# Design review: an antibody Fv against a Nocardioidaceae metal-dependent phosphohydrolase

Target sequence: MVDSAVLSRLGWPLPGHQALAADLLARWSEPHRSYHDLRHLGECIEACESLGGGRAEALGLWFHDAVHTGNPGPDEAASAALADHLLTPLLSAPDVAEVVRLVLVTEHHVVPPHDHPAAIVSDADLWVLGADAARYAESVADLKAECGLGAQAWAVTRRGQLLRRLAAPIYATERGRLREPAARRNLTAELAGLR

Starting Fv: VH: EVQLVESGGALVQPGRSLRLSCAASGFIVQFDWMHWVRQAPGKGLEWVSGIAVAGAYKGYADSVKGRFTISRDNAKNSLYLQVNSLRAEDTALYYCVKPGLVVSSSGFTISSSLYWGQGTLVTVSS VL: DIVMTQFPLSLPVTPGEPASISCRSSQSPSKRNRKNYLDWYLQKPGQSPQLLIYLASNRASGVPDRFSGSGSGTDFTLKISRVEAEDVGVYYCMQLNFKLTFGQGTRLEIK

This is the structural model for those sequences.
Amino acid sequence: MVDSAVLSRLGWPLPGHQALAADLLARWSEPHRSYHDLRHLGECIEACESLGGGRAEALGLWFHDAVHTGNPGPDEAASAALADHLLTPLLSAPDVAEVVRLVLVTEHHVVPPHDHPAAIVSDADLWVLGADAARYAESVADLKAECGLGAQAWAVTRRGQLLRRLAAPIYATERGRLREPAARRNLTAELAGLR
Amino acid sequence: EVQLVESGGALVQPGRSLRLSCAASGFIVQFDWMHWVRQAPGKGLEWVSGIAVAGAYKGYADSVKGRFTISRDNAKNSLYLQVNSLRAEDTALYYCVKPGLVVSSSGFTISSSLYWGQGTLVTVSS
Amino acid sequence: DIVMTQFPLSLPVTPGEPASISCRSSQSPSKRNRKNYLDWYLQKPGQSPQLLIYLASNRASGVPDRFSGSGSGTDFTLKISRVEAEDVGVYYCMQLNFKLTFGQGTRLEIK
């Protein structure tokens, strides 16, 4: 059985539903995961708490990478479908719909005006972008190892990701916007180092 | 409780086809990686095929590419392996396998490893 | 493709004596999180494989403490401190990624 201290440290938001937590932890522990793993979940939850997120936001983050096959779009859709399926017997229909909505936010990080829950989930998922240079560099190495691309294919793929992120505001919350300069320095420095 | 029950194995002549089935309970086939692993008599374990969540990705061992097709039926919570153009070397016990929770007795060391069915026997003989 | 090679392939052992099985992988199962994603399975006669060791060195729940795993990089070892009659079977090392890769197996027999 998973120890309750592990669940508490990761901010598991549904007391009494430890079997669901165990299922999600198995998914986050899959051996192919070098970036989208328990470290990422833990960092997302810590950021979510610091941004004032509640149960819906925490559940959104617990589910947002629960399905990970390395196929963006389908992965987020499948993670949202998983949340709908597993939460429907546990929560009200509006509460399930909110978690599903928040999971889908993590695909494109397009946050509507005044959508505070979406802003929290989006910023938490992107929190590492504004970390210090050493942590940022670790995150990039972990992403590269996870995707399994050769150096040239990685550079092409990564350049596109960086340019897309830099084309718009990265963060949507008040506290997240304070991190925006650090995130832009990290992304710009990485981009300059790619061919 | 996770259970995987394979069926559809038979004695068949070379060149024939079979459909192997795996009835699953205790989890939702739609949302898990699912695999087929086979074991020829007296031999080791060999991965045959895998299917990703929602069927977005299917993989096959080189020895079966073009002859075997993995699929699932979410309504029946079942995994299938269509085995065509069978050869003598395809004779094996075929296991249905999925990743799932593994945890230490302390509860602190969490990972994902394999849950196995009991297998269904395919014998290809003239 | 990953190739995993076990030594020895056949291991006759006297009950009460130790046993050691090696697994070498062409591609390291180690990840940047310092975990070694290498598992050990035992297949007893007539049974499905059962998990013994995961993450190279962690015993699965219910596995006796006479079983231990170690190793890093590309070289891993399973040890049995005192072999018992119920330990007879074939031992496999395994890596799980998007697909499964098994060693050839080591058949442990009682002399």

The site on the phosphohydrolase spans its N-terminus, the helix and loop from A22 to H32, the loop around T69, and helical patches near H85 and D142. Binder residues carry H: or L: for the heavy or light chain, target residues have no prefix, and numbering is sequential along each chain. Every structure and binding effect here is computed, not measured.

## The H85 helix, the T69 loop and CDR-H3

The first mutant is H:I28H/H:W33K/L:R32W/L:F98Y, and the predicted verdict is strongly detrimental. In the starting design, H:I28 rests on H85, H:W33 on T69, and L:F98 on H32 and T69, while L:R32 forms a salt bridge with D142. The mutant cannot be placed reliably. Losing both an aromatic contact and a charge pair is a plausible cause.

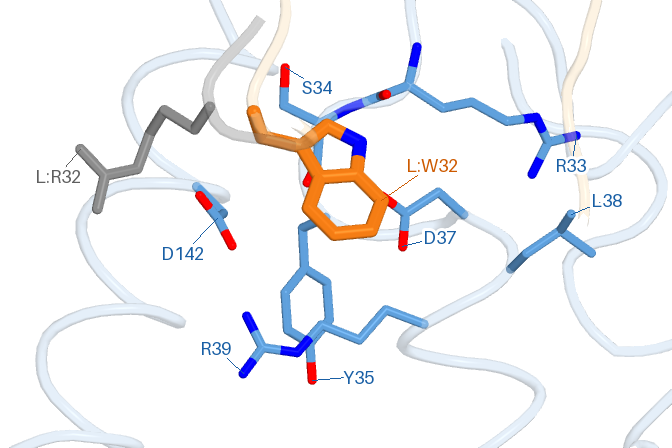
L:R32W, laid onto the earlier pose near S34, R39 and D142, with the old side chain gray, the new one orange and target residues blue. Only one of the repeated predictions is pictured each time, with dashes for its possible hydrogen bonds; the text follows the consensus of the predictions, so the two can differ.

By the model's reckoning, H:V53P/H:I110V binds more strongly than the starting design, and it becomes the current lead. Proline keeps the contact with V67, while the shorter H:V110 leaves V2 and L25 and only grazes S29. As the pose shifts, H:W33 gains a hydrogen bond to E30, H:A56 gains a backbone hydrogen bond to N71, and H:A54 meets A78. These may outweigh the loss of the H:D32 salt bridge to R27 and of CDR-H3 packing at M1 and A26, though neither edit can be credited alone.

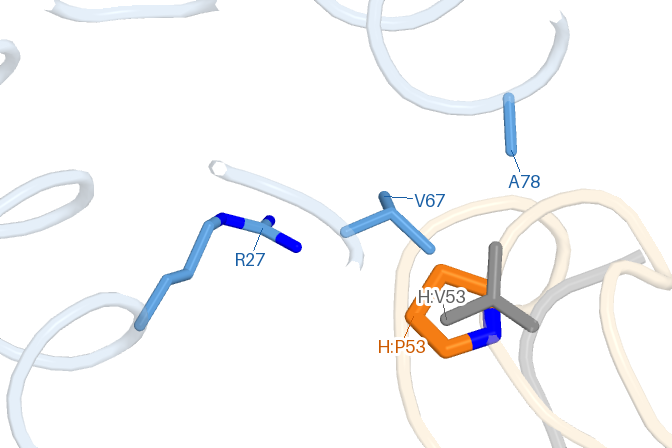
H:V53P with R27, V67 and A78.

For H:F31L/H:L101G, predicted binding worsens sharply. In the current lead, H:F31 lies against A81, L82 and H85 and makes a backbone hydrogen bond to R27, while H:L101 covers E30 and P31. No dependable pose remains, perhaps because leucine cannot reproduce the ring's broad surface and glycine offers no side chain.

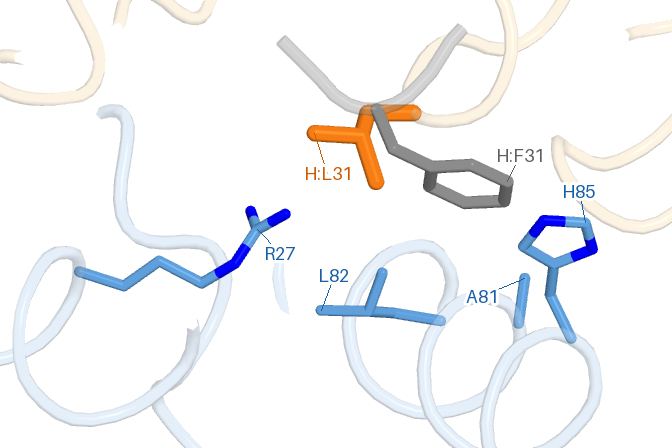
H:F31L among R27, A81, L82 and H85.

## The light-chain contacts and CDR-H1

The computed verdict on L:R32Y/L:N97Y is strongly detrimental. L:Y32 packs against R39, removing a close approach of positive charges but also the D142 salt bridge. L:Y97 retains H32 and adds a hydrogen bond to the A145 backbone. The Fv shifts, gaining packing at T69 but losing the heavy-chain contacts with E30, N71 and A78 gained earlier. The new contacts apparently do not repay the losses.

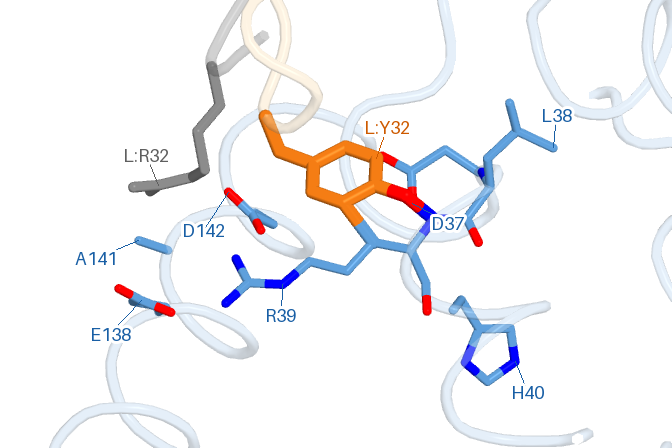
L:R32Y with R39, E138, A141 and D142.

The model makes H:F31M/H:Y57I/H:G107N/L:L96F a far weaker binder than the current lead. The edits alter the ring against H85, the H:Y57 contact with T69, the L:L96 contact with P31, and a glycine skimming V2, V6, S29 and L38. With no trustworthy pose, the damage cannot be assigned among them.

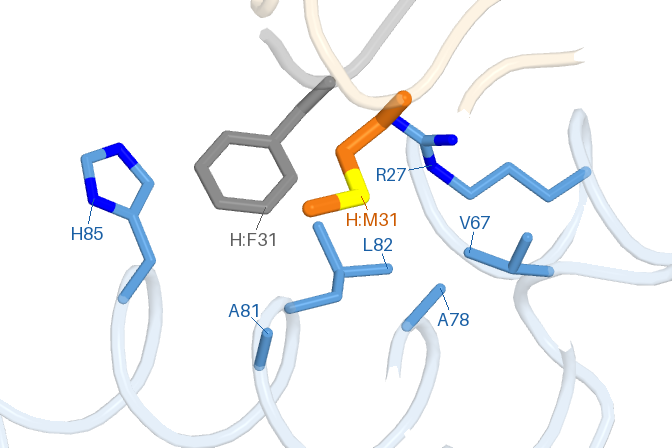
H:F31M beside R27, A81, L82 and H85.

With H:I28S/H:F108V, binding is predicted to hold, and the current lead stays. Serine brushes H85 much as isoleucine does, and H:V108 gives up the phenylalanine's contact with L38. Both large hydrophobic side chains therefore seem dispensable.

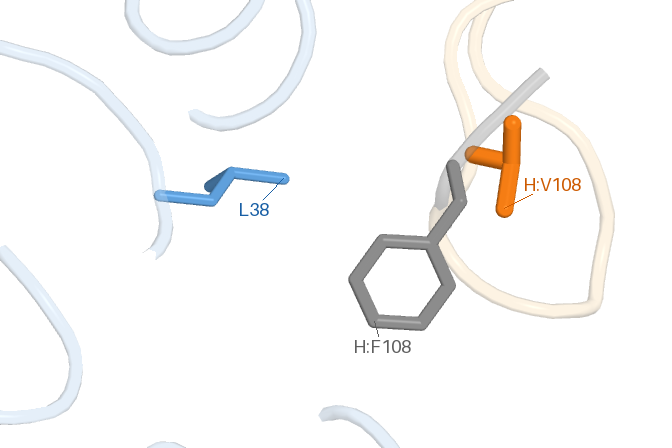
H:F108V next to L38.

H:I28P/L:F98G draws a strongly detrimental prediction and has no reliable placement. H:I28 makes only glancing contact with H85, whereas L:F98 lies against both H32 and T69. Removal of that ring is the likelier cause, although proline could also distort CDR-H1.

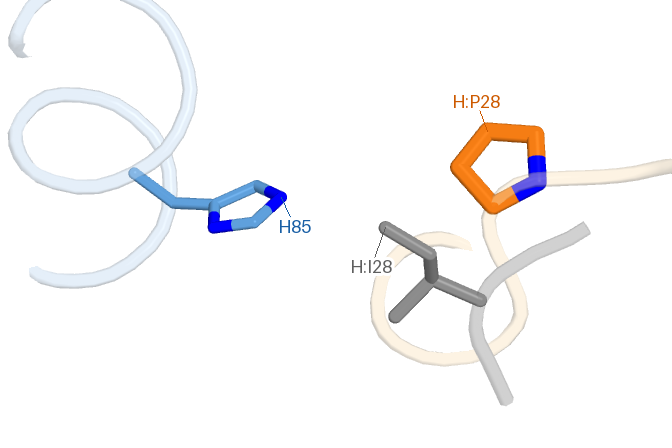
H:I28P, laid onto the earlier pose beside H85.

## Around S29, P31 and H32

As modelled, H:V110K/L:L96T binds far more weakly than the current lead, and no convincing pose emerges. H:V110 sits at the edge of S29 and L:L96 rests on P31. Threonine offers that proline less nonpolar surface, and a long, charged lysine may be hard to accommodate near S29.

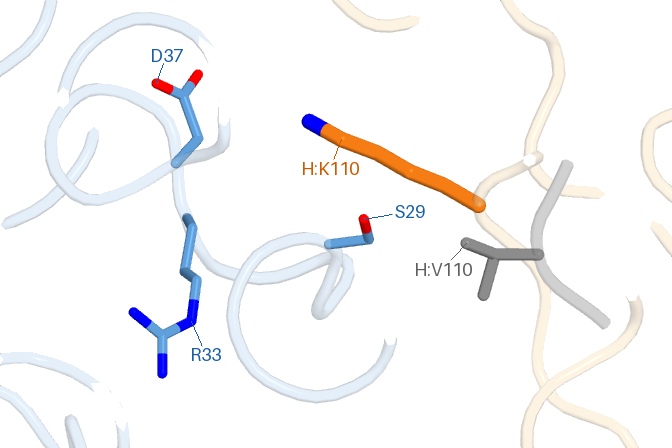
H:V110K with S29, R33 and D37.

For H:F31V/H:L101Q/H:S104V/L:R32K, expected binding falls steeply, and the pose is unresolved. The edits shrink the side chain against A81, L82 and H85, make the contact with E30 and P31 more polar, and replace a serine that grazes M1 and V2. Lysine preserves the charge that pairs with D142, but that is evidently not enough in this combination.

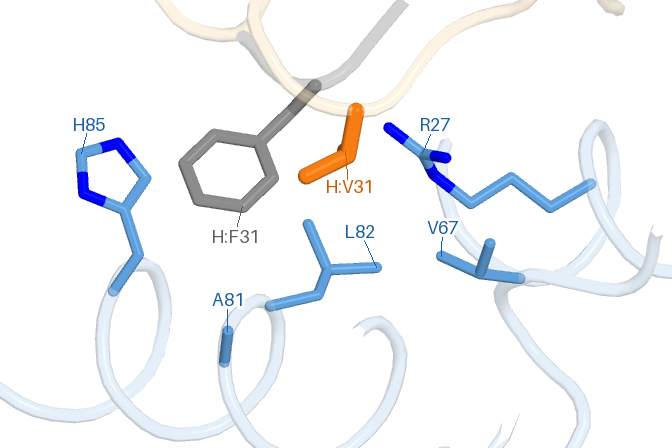
H:F31V among R27, A81, L82 and H85.

## CDR-H2 and the D142–E146 helix

The predicted verdict on H:A52G/H:A56G/H:F108L/L:F98R is beneficial, and all four edits join the current lead. L:R98 keeps the packing against H32 and adds hydrogen bonds to the backbones of T69 and E146. Arginine suits such a position, with an aliphatic stem for packing and a tip that can donate to carbonyls.

H:G52 still only brushes T69, H:G56 loses the N71 hydrogen bond and P74 contact, and H:L108 lets go of L38. Elsewhere, H:D32 regains its salt bridge with R27, H:P53 reaches T69, and H:W33 trades its E30 hydrogen bond for packing on H32. The arginine is an attractive explanation, but the glycines may also help the loops settle.

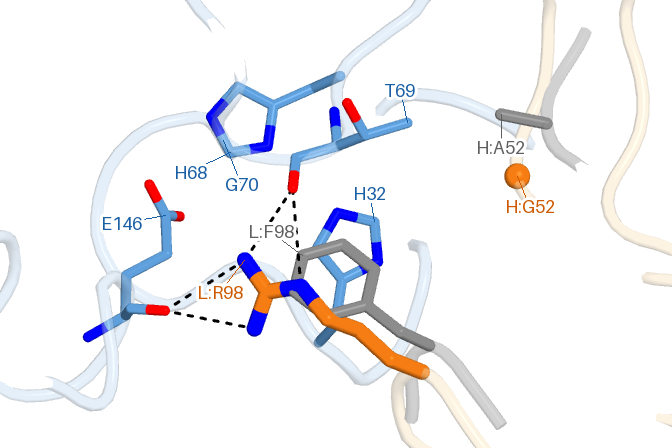
L:F98R and H:A52G with H32, H68, T69, G70 and E146.

By the model's estimate, H:G52S/H:G56F/H:G107N/L:R32Y is a much weaker binder than the current lead, with no credible pose. Side chains are added to two glycines near T69 and one near V2, V6 and L38, which could crowd or strain the loops. Tyrosine also cannot replace the salt bridge made by L:R32, which here lies along E138 and D142.

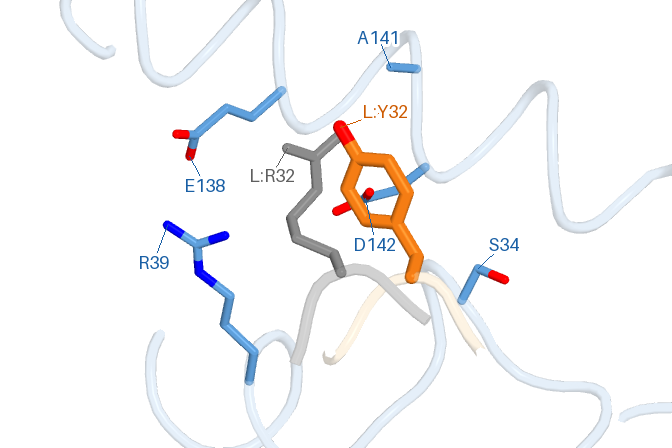
L:R32Y with S34, R39, E138 and D142.

Under H:G56K/H:S104L/H:V110H/L:R32Q, computed binding worsens greatly. H:K56 gains packing against N71 and P74, but H:L104 finds no steady partner and H:H110 loosens the valine's contact with S29. L:Q32 reduces the D142 salt bridge to a hydrogen bond. In the shifted pose, H:L101 leaves E30 and H:V103 moves from V2 and L25 to M1. Both the lost charge and the displaced CDR-H3 may contribute.

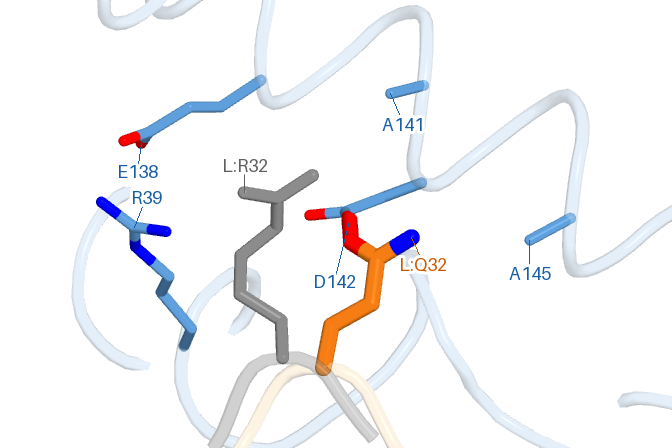
L:R32Q near R39, E138, D142 and A145.

## The R27 helix and the N-terminus

The prediction for H:D32Y/H:V110L is detrimental. Tyrosine exchanges the R27 salt bridge for a hydrogen bond to D23, while leucine keeps the S29 contact. The pose moves, and again H:L101 loses E30 and H:V103 loses V2 and L25. The recurrence suggests that extra bulk at H:110 displaces CDR-H3, although the missing salt bridge could matter as much.

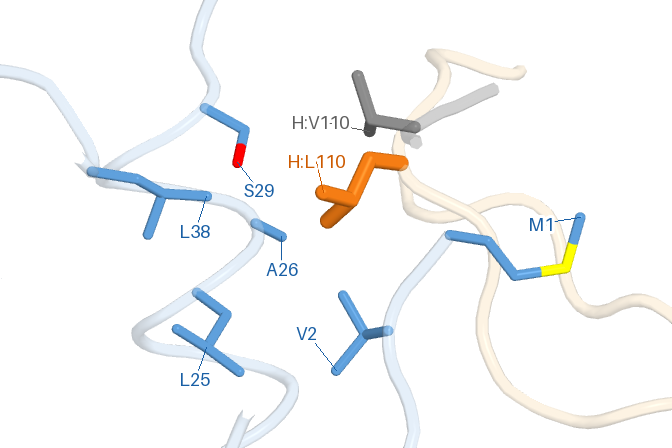
H:V110L with V2, L25, S29 and L38.

The model rates H:S104T/H:S106I about as good a binder as the current lead, so it is not carried forward. The serines only skim V2 and V6, and their replacements make no lasting contact. H:L108 picks up V6 and L38, perhaps offsetting the loss of H:L101 packing at A26 and the backbone hydrogen bond between H:S105 and D3.

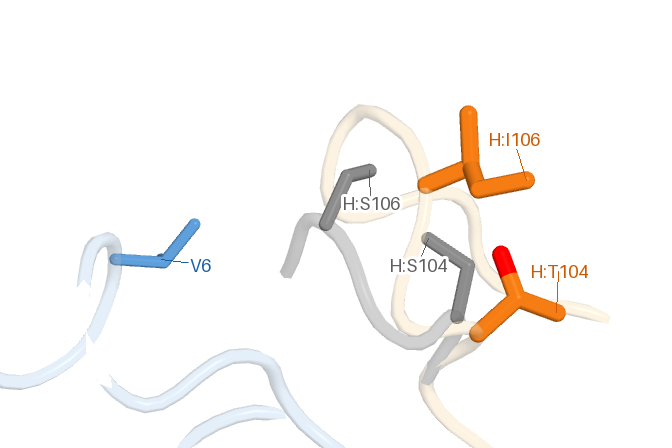
H:S104T and H:S106I near V6.

With H:I28P/H:Y57W/H:S104D/H:S105L, predicted binding holds, and the current lead is kept. H:L105 swaps the backbone hydrogen bond to D3 for packing against D3, L7, Q18 and A22. H:P28 and H:W57 loosen the contacts with H85 and T69, respectively, and H:D104 has no steady partner. Gains and losses appear to cancel. Proline's acceptance here also points to L:F98G as the more damaging half of the earlier pair.

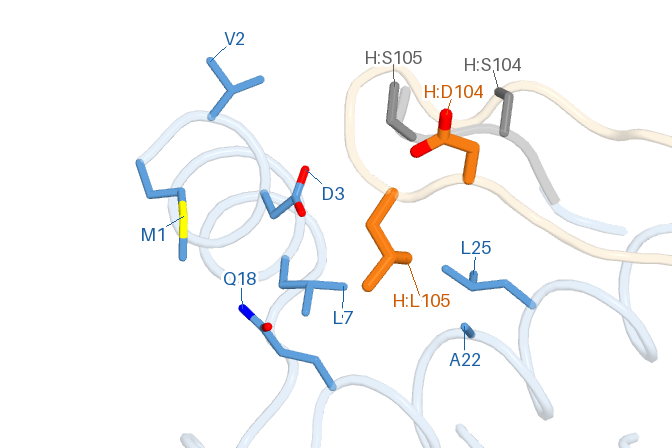
H:S105L and H:S104D with V2, D3, L7, Q18 and A22.

## The whole interface

The best design carries H:A52G/H:V53P/H:A56G/H:F108L/H:I110V/L:F98R. It is predicted to bind far better than the start, with a confidently modelled interface.

Final Fv: VH: EVQLVESGGALVQPGRSLRLSCAASGFIVQFDWMHWVRQAPGKGLEWVSGIGPAGGYKGYADSVKGRFTISRDNAKNSLYLQVNSLRAEDTALYYCVKPGLVVSSSGLTVSSSLYWGQGTLVTVSS VL: DIVMTQFPLSLPVTPGEPASISCRSSQSPSKRNRKNYLDWYLQKPGQSPQLLIYLASNRASGVPDRFSGSGSGTDFTLKISRVEAEDVGVYYCMQLNRKLTFGQGTRLEIK

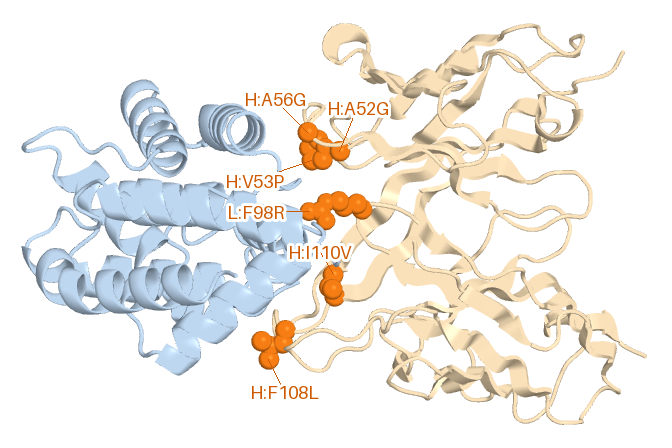
The final complex, with the target pale blue, the binder pale orange and side chains that differ from the start as orange spheres.

Because every mutant combines edits, preferences at single positions are inferences. The predictions favor a framework of nonpolar contacts: phenylalanine at H:31 against A81, L82 and H85, tryptophan at H:33 against H32 and T69, and proline at H:53 beside V67. Aliphatic side chains at H:101, H:103 and L:96 cover the stretch from A22 to P31. Around these, the predictions favor aspartate at H:32 for R27, arginine at L:32 for D142 despite nearby R39, and arginine at L:98 for the T69 and E146 backbones.

They also favor small residues at H:52, H:56 and H:107 and a compact valine at H:110. H:28, H:104 to H:106 and H:108 tolerate some variation. The changes to avoid are replacing H:F31, H:L101, L:R32 or L:L96, stripping the side chain from L:98, and enlarging H:V110, since every mutant that includes one of these is predicted to bind more weakly.